The target, a Peptidase S24/S26A/S26B/S26C domain-containing protein from Actinomycetota: MRDADDPGAPALRGPLSPILVTGPSMAPTLRHGDAVLVRTGGRPVRPGDVVVAVFRSRPDLLVVKRAVRPQDGGWWLRGDNDLVTDDSRAYGVADVRGRVVARYWPRPGRVTGRPRWI

The starting binder, a nanobody: QVQLVETGGGLVQPGGSLRLSCTASGFTSSTLLAHWVRQAPGKGLEWLSSINWSGGRTSYADSVKGRFTISRDNAKNTLYLQMNSLQPDDTAVYFCARVVSSKSDVALPYWGQGTQVTVSS

Predicted structure:
């Protein structure tokens, strides 16, 4: 029998995994329906990177947000959409699972935006 | 129970072709995107191609563009990868992955078990 990562459960698979953005929090940088590639290795996360992460206060909640600053061995995260505040402002520190490195759907491109507050 | 089963792998000579299939069962949510990804021996996963399930729009990695074609048959709940002009460095385990609708901020893919493709003379 396999462990908690058995087939039939959704997962990131490193070092490079496709995912789908399913909410508004990263608009206009990433919009609902964008598909991106997430790297789970490579260089360390830096401020300004777009990351997939899990908030420590909400371990059931997997999110895509922008890394703002290191905090308590994890990261303080914020969404690019100023109208959505369900990020570290609500949930505190997150543990990063991977770094978004490219959008490939619906239009290929780099994920580069820099909101004013970074 | 969600299941993705890849078939169609095997041994092929350089320059040859193979067609991979991936049949899904047990999903209760609508498929949004489907992908082919491969893992060469001792290497990490490499994304190859994706298709929007309802509309059929596709994208490809530069390493396979022009040689590989992704397609799907919605009625058979099956994803395909036609691979032409295969070379030894295409040798890998090929996985299908499927992203279904989700209420979360991120939808992760479900993965199949993989099918081996070996390109060798």

The binder's CDR3 loop lies along target P18 to T22 and reaches the strand holding target L62 to K65. CDR1 and CDR2 meet the aromatic target pair Y104 and W105, while the end of CDR3 rests on a loop around target P10. Numbering is sequential along each chain, and residues belong to the binder unless marked as the target's.

Every structure and binding verdict here comes from computation, not experiment. Each round makes two swaps in the parent sequence, the best design so far.

## Round 1: positions 33 and 109

What does L33→M/P109→L do?

The variant is predicted to bind far worse. In the parent sequence, L33 of CDR1 lies against target W105, and P109 of CDR3 shares a backbone hydrogen bond with target A11. Both replacements are hydrophobic but more flexible. The variant has no reliable modelled placement, so contacts cannot show which is responsible.

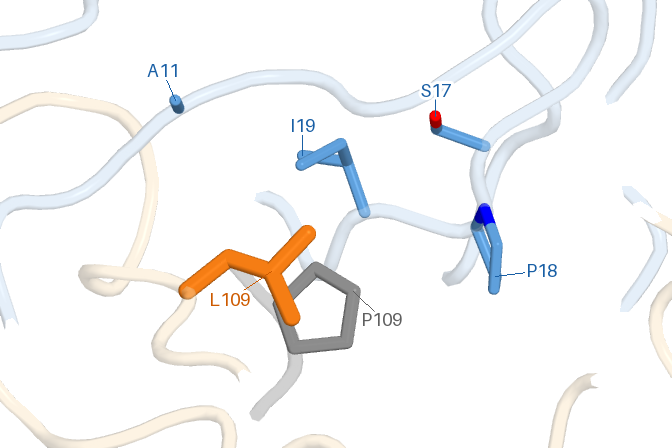
P109→L near target A11, S17, P18 and I19, with the old side chain gray, the new one orange and target residues blue. In every panel, a dashed line is a polar contact in that particular model; the text follows the consensus of the predictions, so the two can differ.

## Round 2: positions 58 and 110

How does T58→S/Y110→K fare?

It is far inferior by the score, and its position on the target is uncertain. T58 only grazes target W105, whereas the Y110 ring covers target G8, A9 and P10. Trading that ring for a flexible, charged chain may be the cost, though neither swap is tested alone.

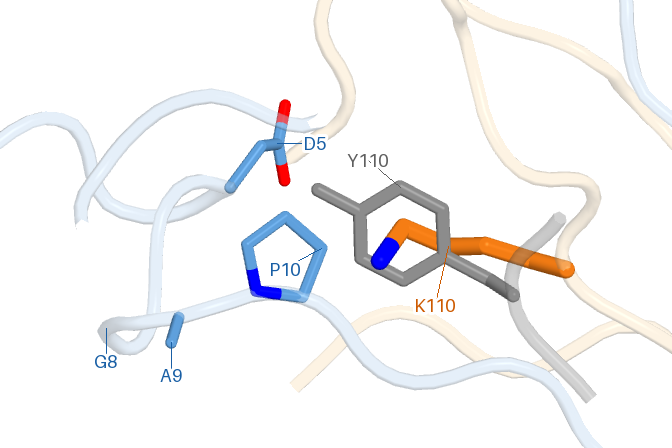
Y110→K beside target D5, G8, A9 and P10.

## Round 3: positions 31 and 102

What comes of T31→I/S102→T?

Predicted binding is about unchanged, and the parent sequence stays. Neither residue at position 31 keeps in touch with the target. Threonine's extra methyl brings position 102 against target T22, and P109 gains contact with target P18, but S104 loses its hydrogen bond to the target L62 backbone. These small changes may cancel.

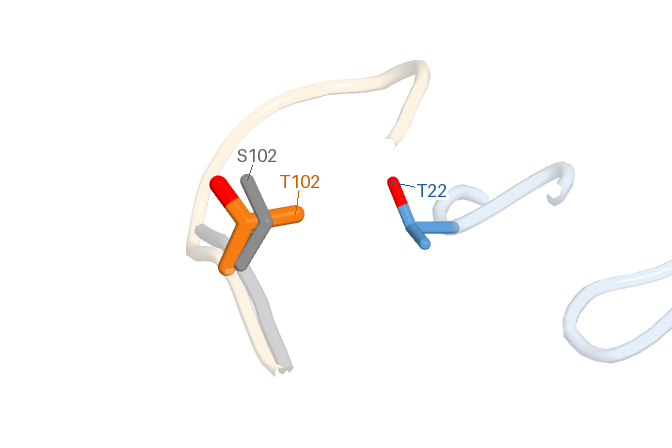
S102→T next to target T22.

## Round 4: positions 50 and 104

What happens with S50→R/S104→H?

Predicted binding is much worse, with no dependable bound arrangement. Before the swaps, S50 sits against target Y104, and binder S104 hydrogen-bonds to target T22 and L62. Both replacements are bulkier, so crowding is a possible cause.

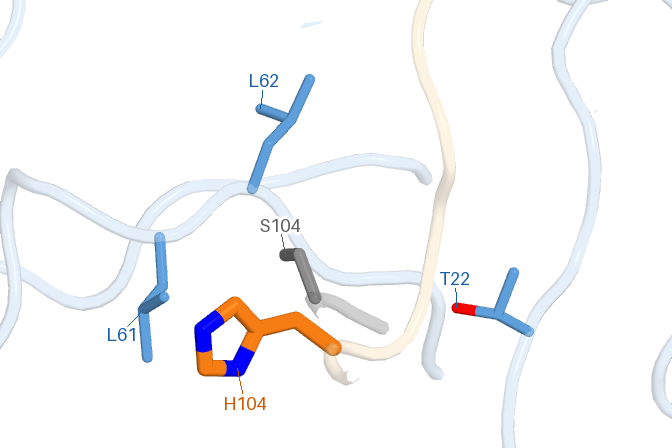
S104→H with target T22, L61 and L62.

## Round 5: positions 50 and 109

How does S50→D/P109→N compare?

This pair is far inferior by the score and cannot be placed with confidence. Aspartate brings a charge to the spot facing target Y104, and asparagine puts a polar, flexible residue where proline's backbone bonds to target A11. Either could suit these largely nonpolar surroundings poorly.

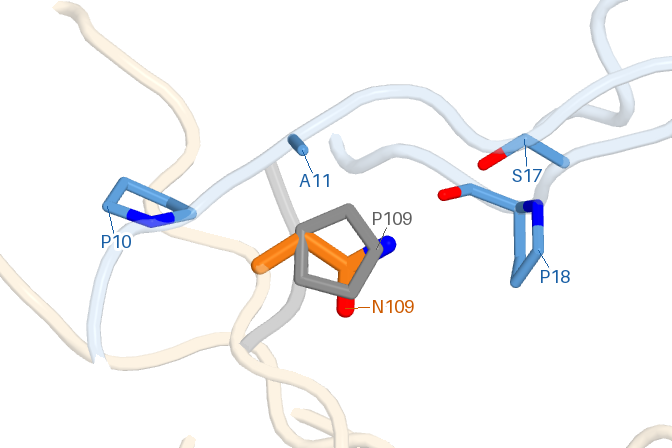
P109→N laid onto the earlier design's pose, with target P10, A11, S17 and P18.

## Round 6: positions 52 and 108

What is the effect of N52→I/L108→A?

The design is predicted to bind worse. I52 meets target W105 as asparagine does. L108 nestles among target P10, A11, L12 and L62, which alanine scarcely reaches. L33 gains target L20, but W47 loses target L37 and S50 loses target Y104. Thinner packing overall may explain the decline.

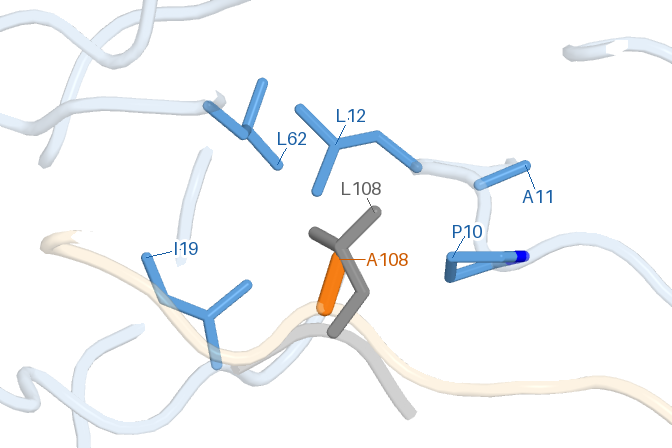
L108→A among target P10, A11, L12, I19 and L62.

## Round 7: positions 52 and 99

Where does N52→D/V99→F lead?

It is superior by the score and becomes the parent sequence. Valine reaches only target L20, while phenylalanine spreads across target P18, I19 and L20. D52 stays against target W105, now joined by S50 and S59, although H35 and W47 give up some packing. A broad ring on a hydrophobic strand is a plausible source of the gain, but D52 may contribute.

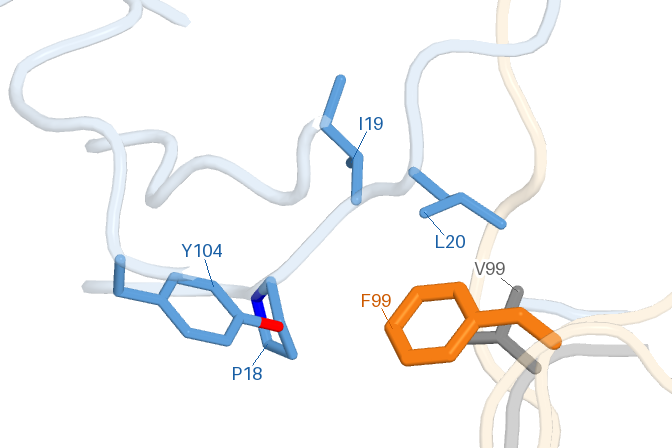
V99→F with target P18, I19, L20 and Y104.

## Round 8: positions 108 and 110

What does L108→D/Y110→R change?

The result is about level by the score, so neither swap is kept. D108 gives up leucine's packing and only brushes target I19. R110 leaves target G8 to P10 and lies near the like charge of target R13. Both look unfavorable, but the binder shifts and A107 gains packing against target L20, which may compensate.

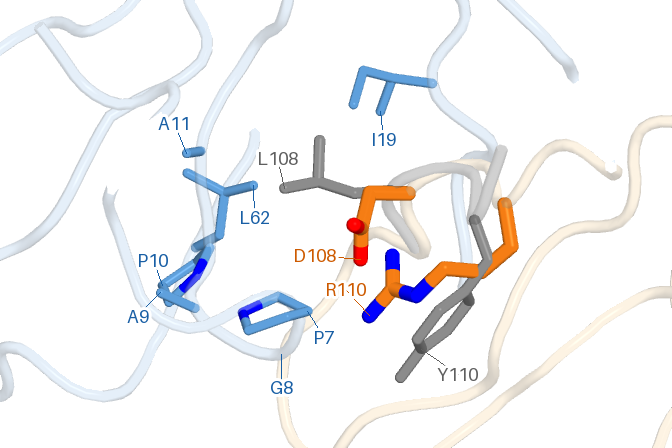
L108→D/Y110→R with target P7 to A11, I19 and L62.

## Round 9: positions 59 and 99

How does S59→W/F99→M turn out?

It is predicted to bind far worse. W59 still meets target W105, and M99 still spans target P18 to L20. S50 loses target W105 while W47 regains target Y104. The contacts explain little, though methionine may fit less snugly than a flat ring, or tryptophan may crowd CDR2.

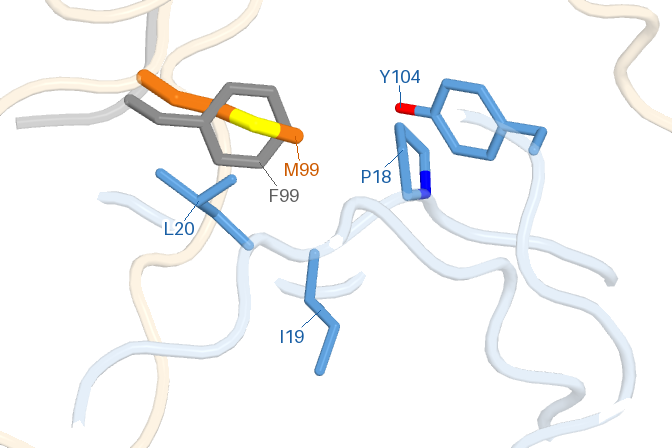
F99→M beside target P18, I19, L20 and Y104.

## Round 10: positions 35 and 99

What follows from H35→L/F99→V?

By the score, the variant is far inferior. L35 touches target P18 but loses histidine's packing and hydrogen bond with target Y104, and V99 shrinks back to target L20 alone. New contacts from W47 and S59 to target Y104 apparently cannot offset these losses.

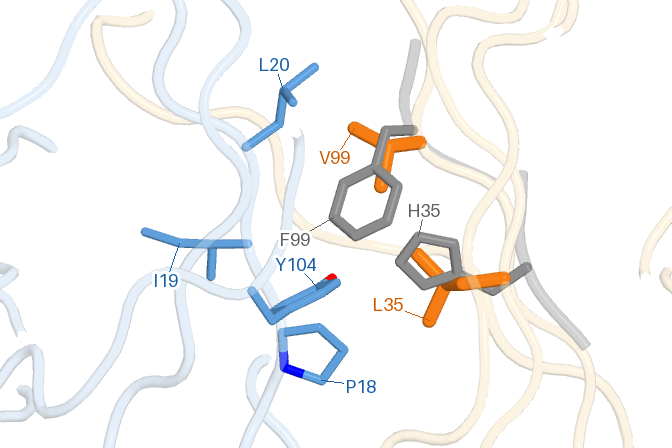
H35→L/F99→V with target P18, I19, L20 and Y104.

## Round 11: positions 35 and 104

What about H35→S/S104→H?

Predicted binding is worse. Serine at 35 hardly reaches target Y104, and that hydrogen bond disappears. Binder H104 keeps the bond to target T22, which comes from its backbone. This points toward position 35 as the cost, without clearing the other swap.

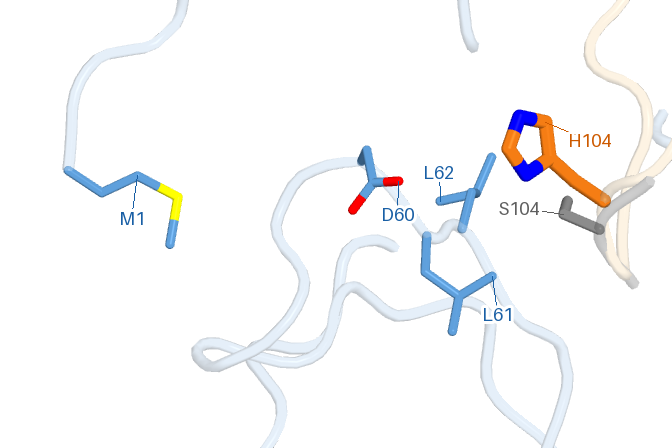
S104→H near target M1, D60, L61 and L62.

## Round 12: positions 102 and 109

How does S102→T/P109→V fare?

It is predicted to bind better, and both swaps join the parent sequence. V109 keeps the hydrophobic contact with target P18 but loses the backbone bond to target A11. Position 102 moves from grazing target T22 to grazing target L62. K103 gains a salt bridge with target D60 and A107 settles against target L20, while L45, L108 and W111 shed some packing.

Replacing proline may let the loop reseat while valine preserves a compact nonpolar side chain. The level result with S102→T in round 3 hints that V109 matters more, though the background differs.

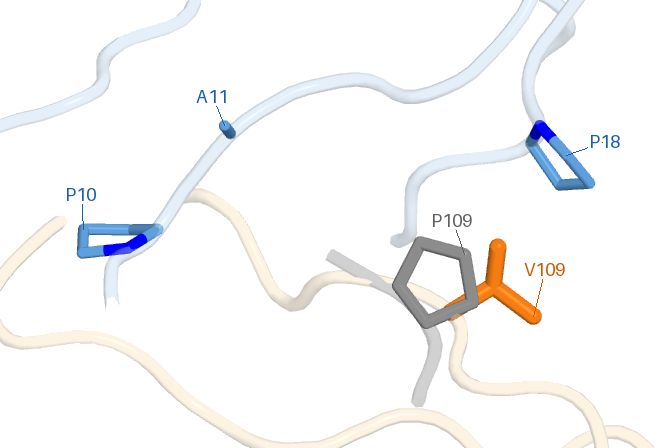
P109→V with target P10, A11 and P18.

## Round 13: positions 50 and 59

What does S50→N/S59→D do?

The pair is inferior by the score. N50 remains against target W105 and D52 regains contact with it, but D59 almost loses the ring that serine touches. A second carboxylate near D52 may be unwelcome beside this aromatic surface, or asparagine may fit less well.

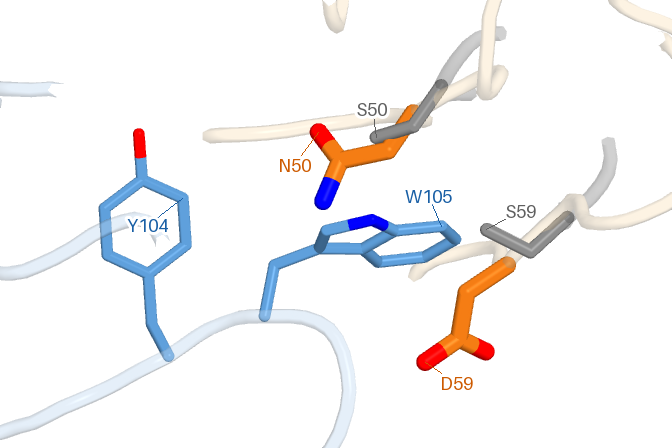
S50→N/S59→D beside target Y104 and W105.

## Round 14: positions 99 and 102

What comes of F99→V/T102→D?

The variant is predicted to bind much worse, and no trustworthy complex emerges. It removes the ring covering target P18 to L20 and adds a charge where threonine skims target L62. The result agrees with a preference for F99, although aspartate may also hurt.

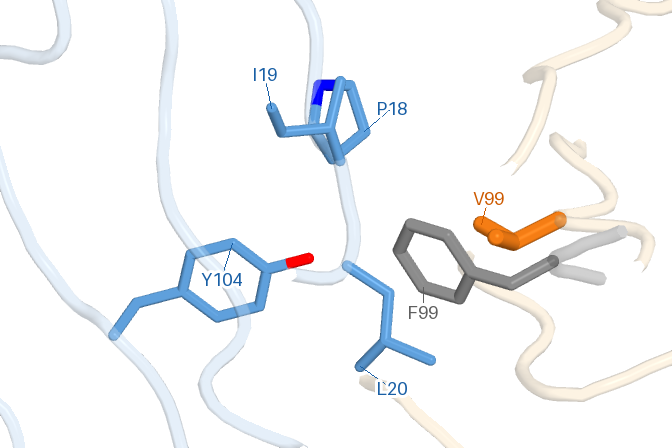
F99→V with target P18, I19, L20 and Y104.

## Round 15: positions 32 and 106

How does L32→M/V106→Y compare?

It is far inferior by the score. M32 retains target L20, and Y106 retains valine's contacts with target I19, L62, V63 and V64, plus the backbone bond to target T22. The contacts do not account for the drop, but a large polar ring could strain a hydrophobic niche that valine already fills.

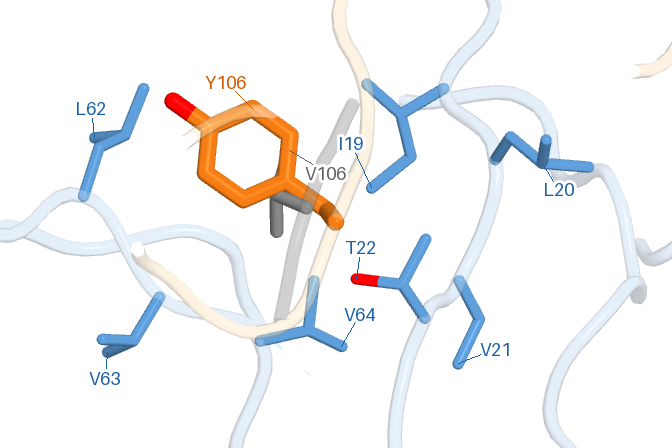
V106→Y among target I19 to T22 and L62 to V64.

## Round 16: positions 99 and 106

What happens with F99→V/V106→W?

Predicted binding is far worse, and the binder's placement is unresolved. The side chain over target P18 to L20 shrinks, while the one between target I19 and L62 to V64 grows greatly. Lost coverage and crowding are both reasonable suspects.

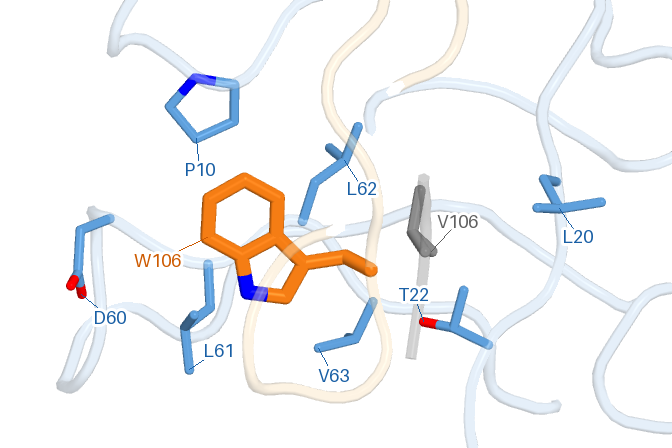
V106→W near target P10, L20, T22 and D60 to V63.

## Round 17: positions 103 and 104

What is the effect of K103→P/S104→A?

The design roughly ties by the score and is not carried forward. P103 loses the salt bridge to target D60. A104 loses serine's hydrogen bond to the target L62 backbone, yet keeps its own backbone bond to target T22 and its contact with target L61. The lost polar links seem dispensable, perhaps because water competes for them.

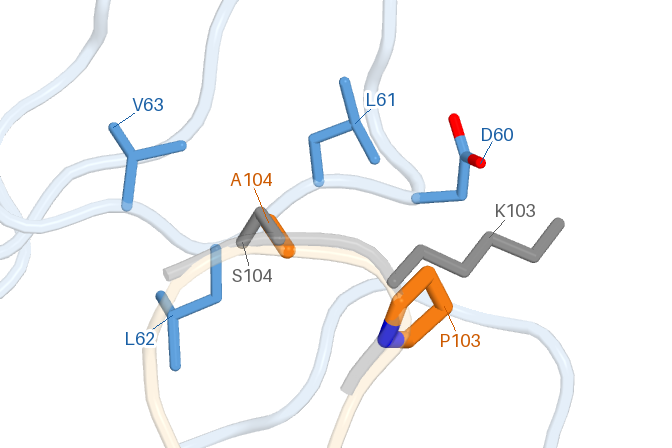
K103→P/S104→A beside target D60, L61, L62 and V63.

## Round 18: positions 33 and 110

Where does L33→V/Y110→E lead?

The variant is predicted to bind far worse. V33 still touches target L20 and W105, while E110 loses tyrosine's faint contact with target P7 and A9. Elsewhere, R57 leaves target W105 and L108 leaves target L62, although S59 and D105 gain hydrogen bonds. Looser packing may contribute, but the contacts do not clearly explain so large a fall.

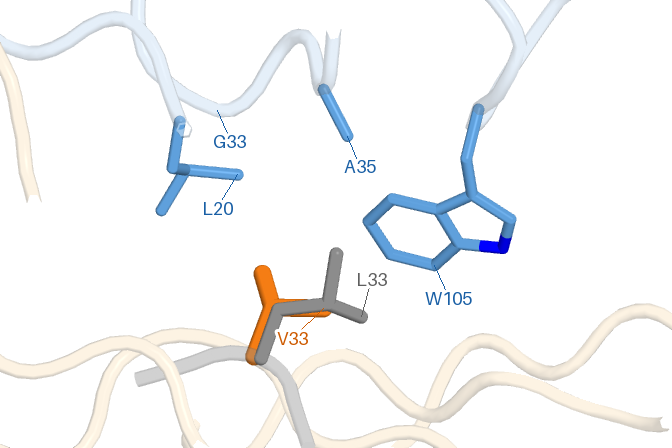
L33→V with target L20, G33, A35 and W105.

## The resulting design

The best design carries N52→D/V99→F/S102→T/P109→V, from rounds 7 and 12. It is predicted to bind far better than the start, with a confidently modelled interface.

Its sequence: QVQLVETGGGLVQPGGSLRLSCTASGFTSSTLLAHWVRQAPGKGLEWLSSIDWSGGRTSYADSVKGRFTISRDNAKNTLYLQMNSLQPDDTAVYFCARFVSTKSDVALVYWGQGTQVTVSS

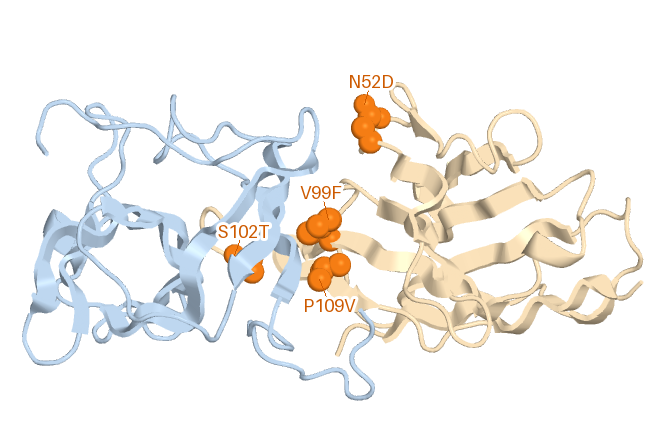
The final complex, with the target pale blue, the binder pale orange and side chains that differ from the start as orange spheres.

## What does this target want from a binder?

The predictions favor a CDR3 that pairs backbone hydrogen bonds with well-sized hydrophobic side chains: an aromatic F99 over target P18 to L20, a compact V106 between target I19 and L62 to V64, and V109 against target P18. The backbone from S104 to A107 bonds to target L20 and T22. D105 adds a salt bridge to target K65, though no swap tests it.

Around target Y104 and W105, the favored designs keep leucine at 33, a hydrogen-bonding histidine at 35 and small, neutral serines at 50 and 59. The K103 salt bridge appears optional, and positions 108 and 110 give mixed results.

Because all swaps come in pairs, individual preferences remain inferences. With that limit, the predictions advise against removing the ring at 99, replacing H35, putting a large aromatic at 106, or adding bulk or charge at 50 and 59.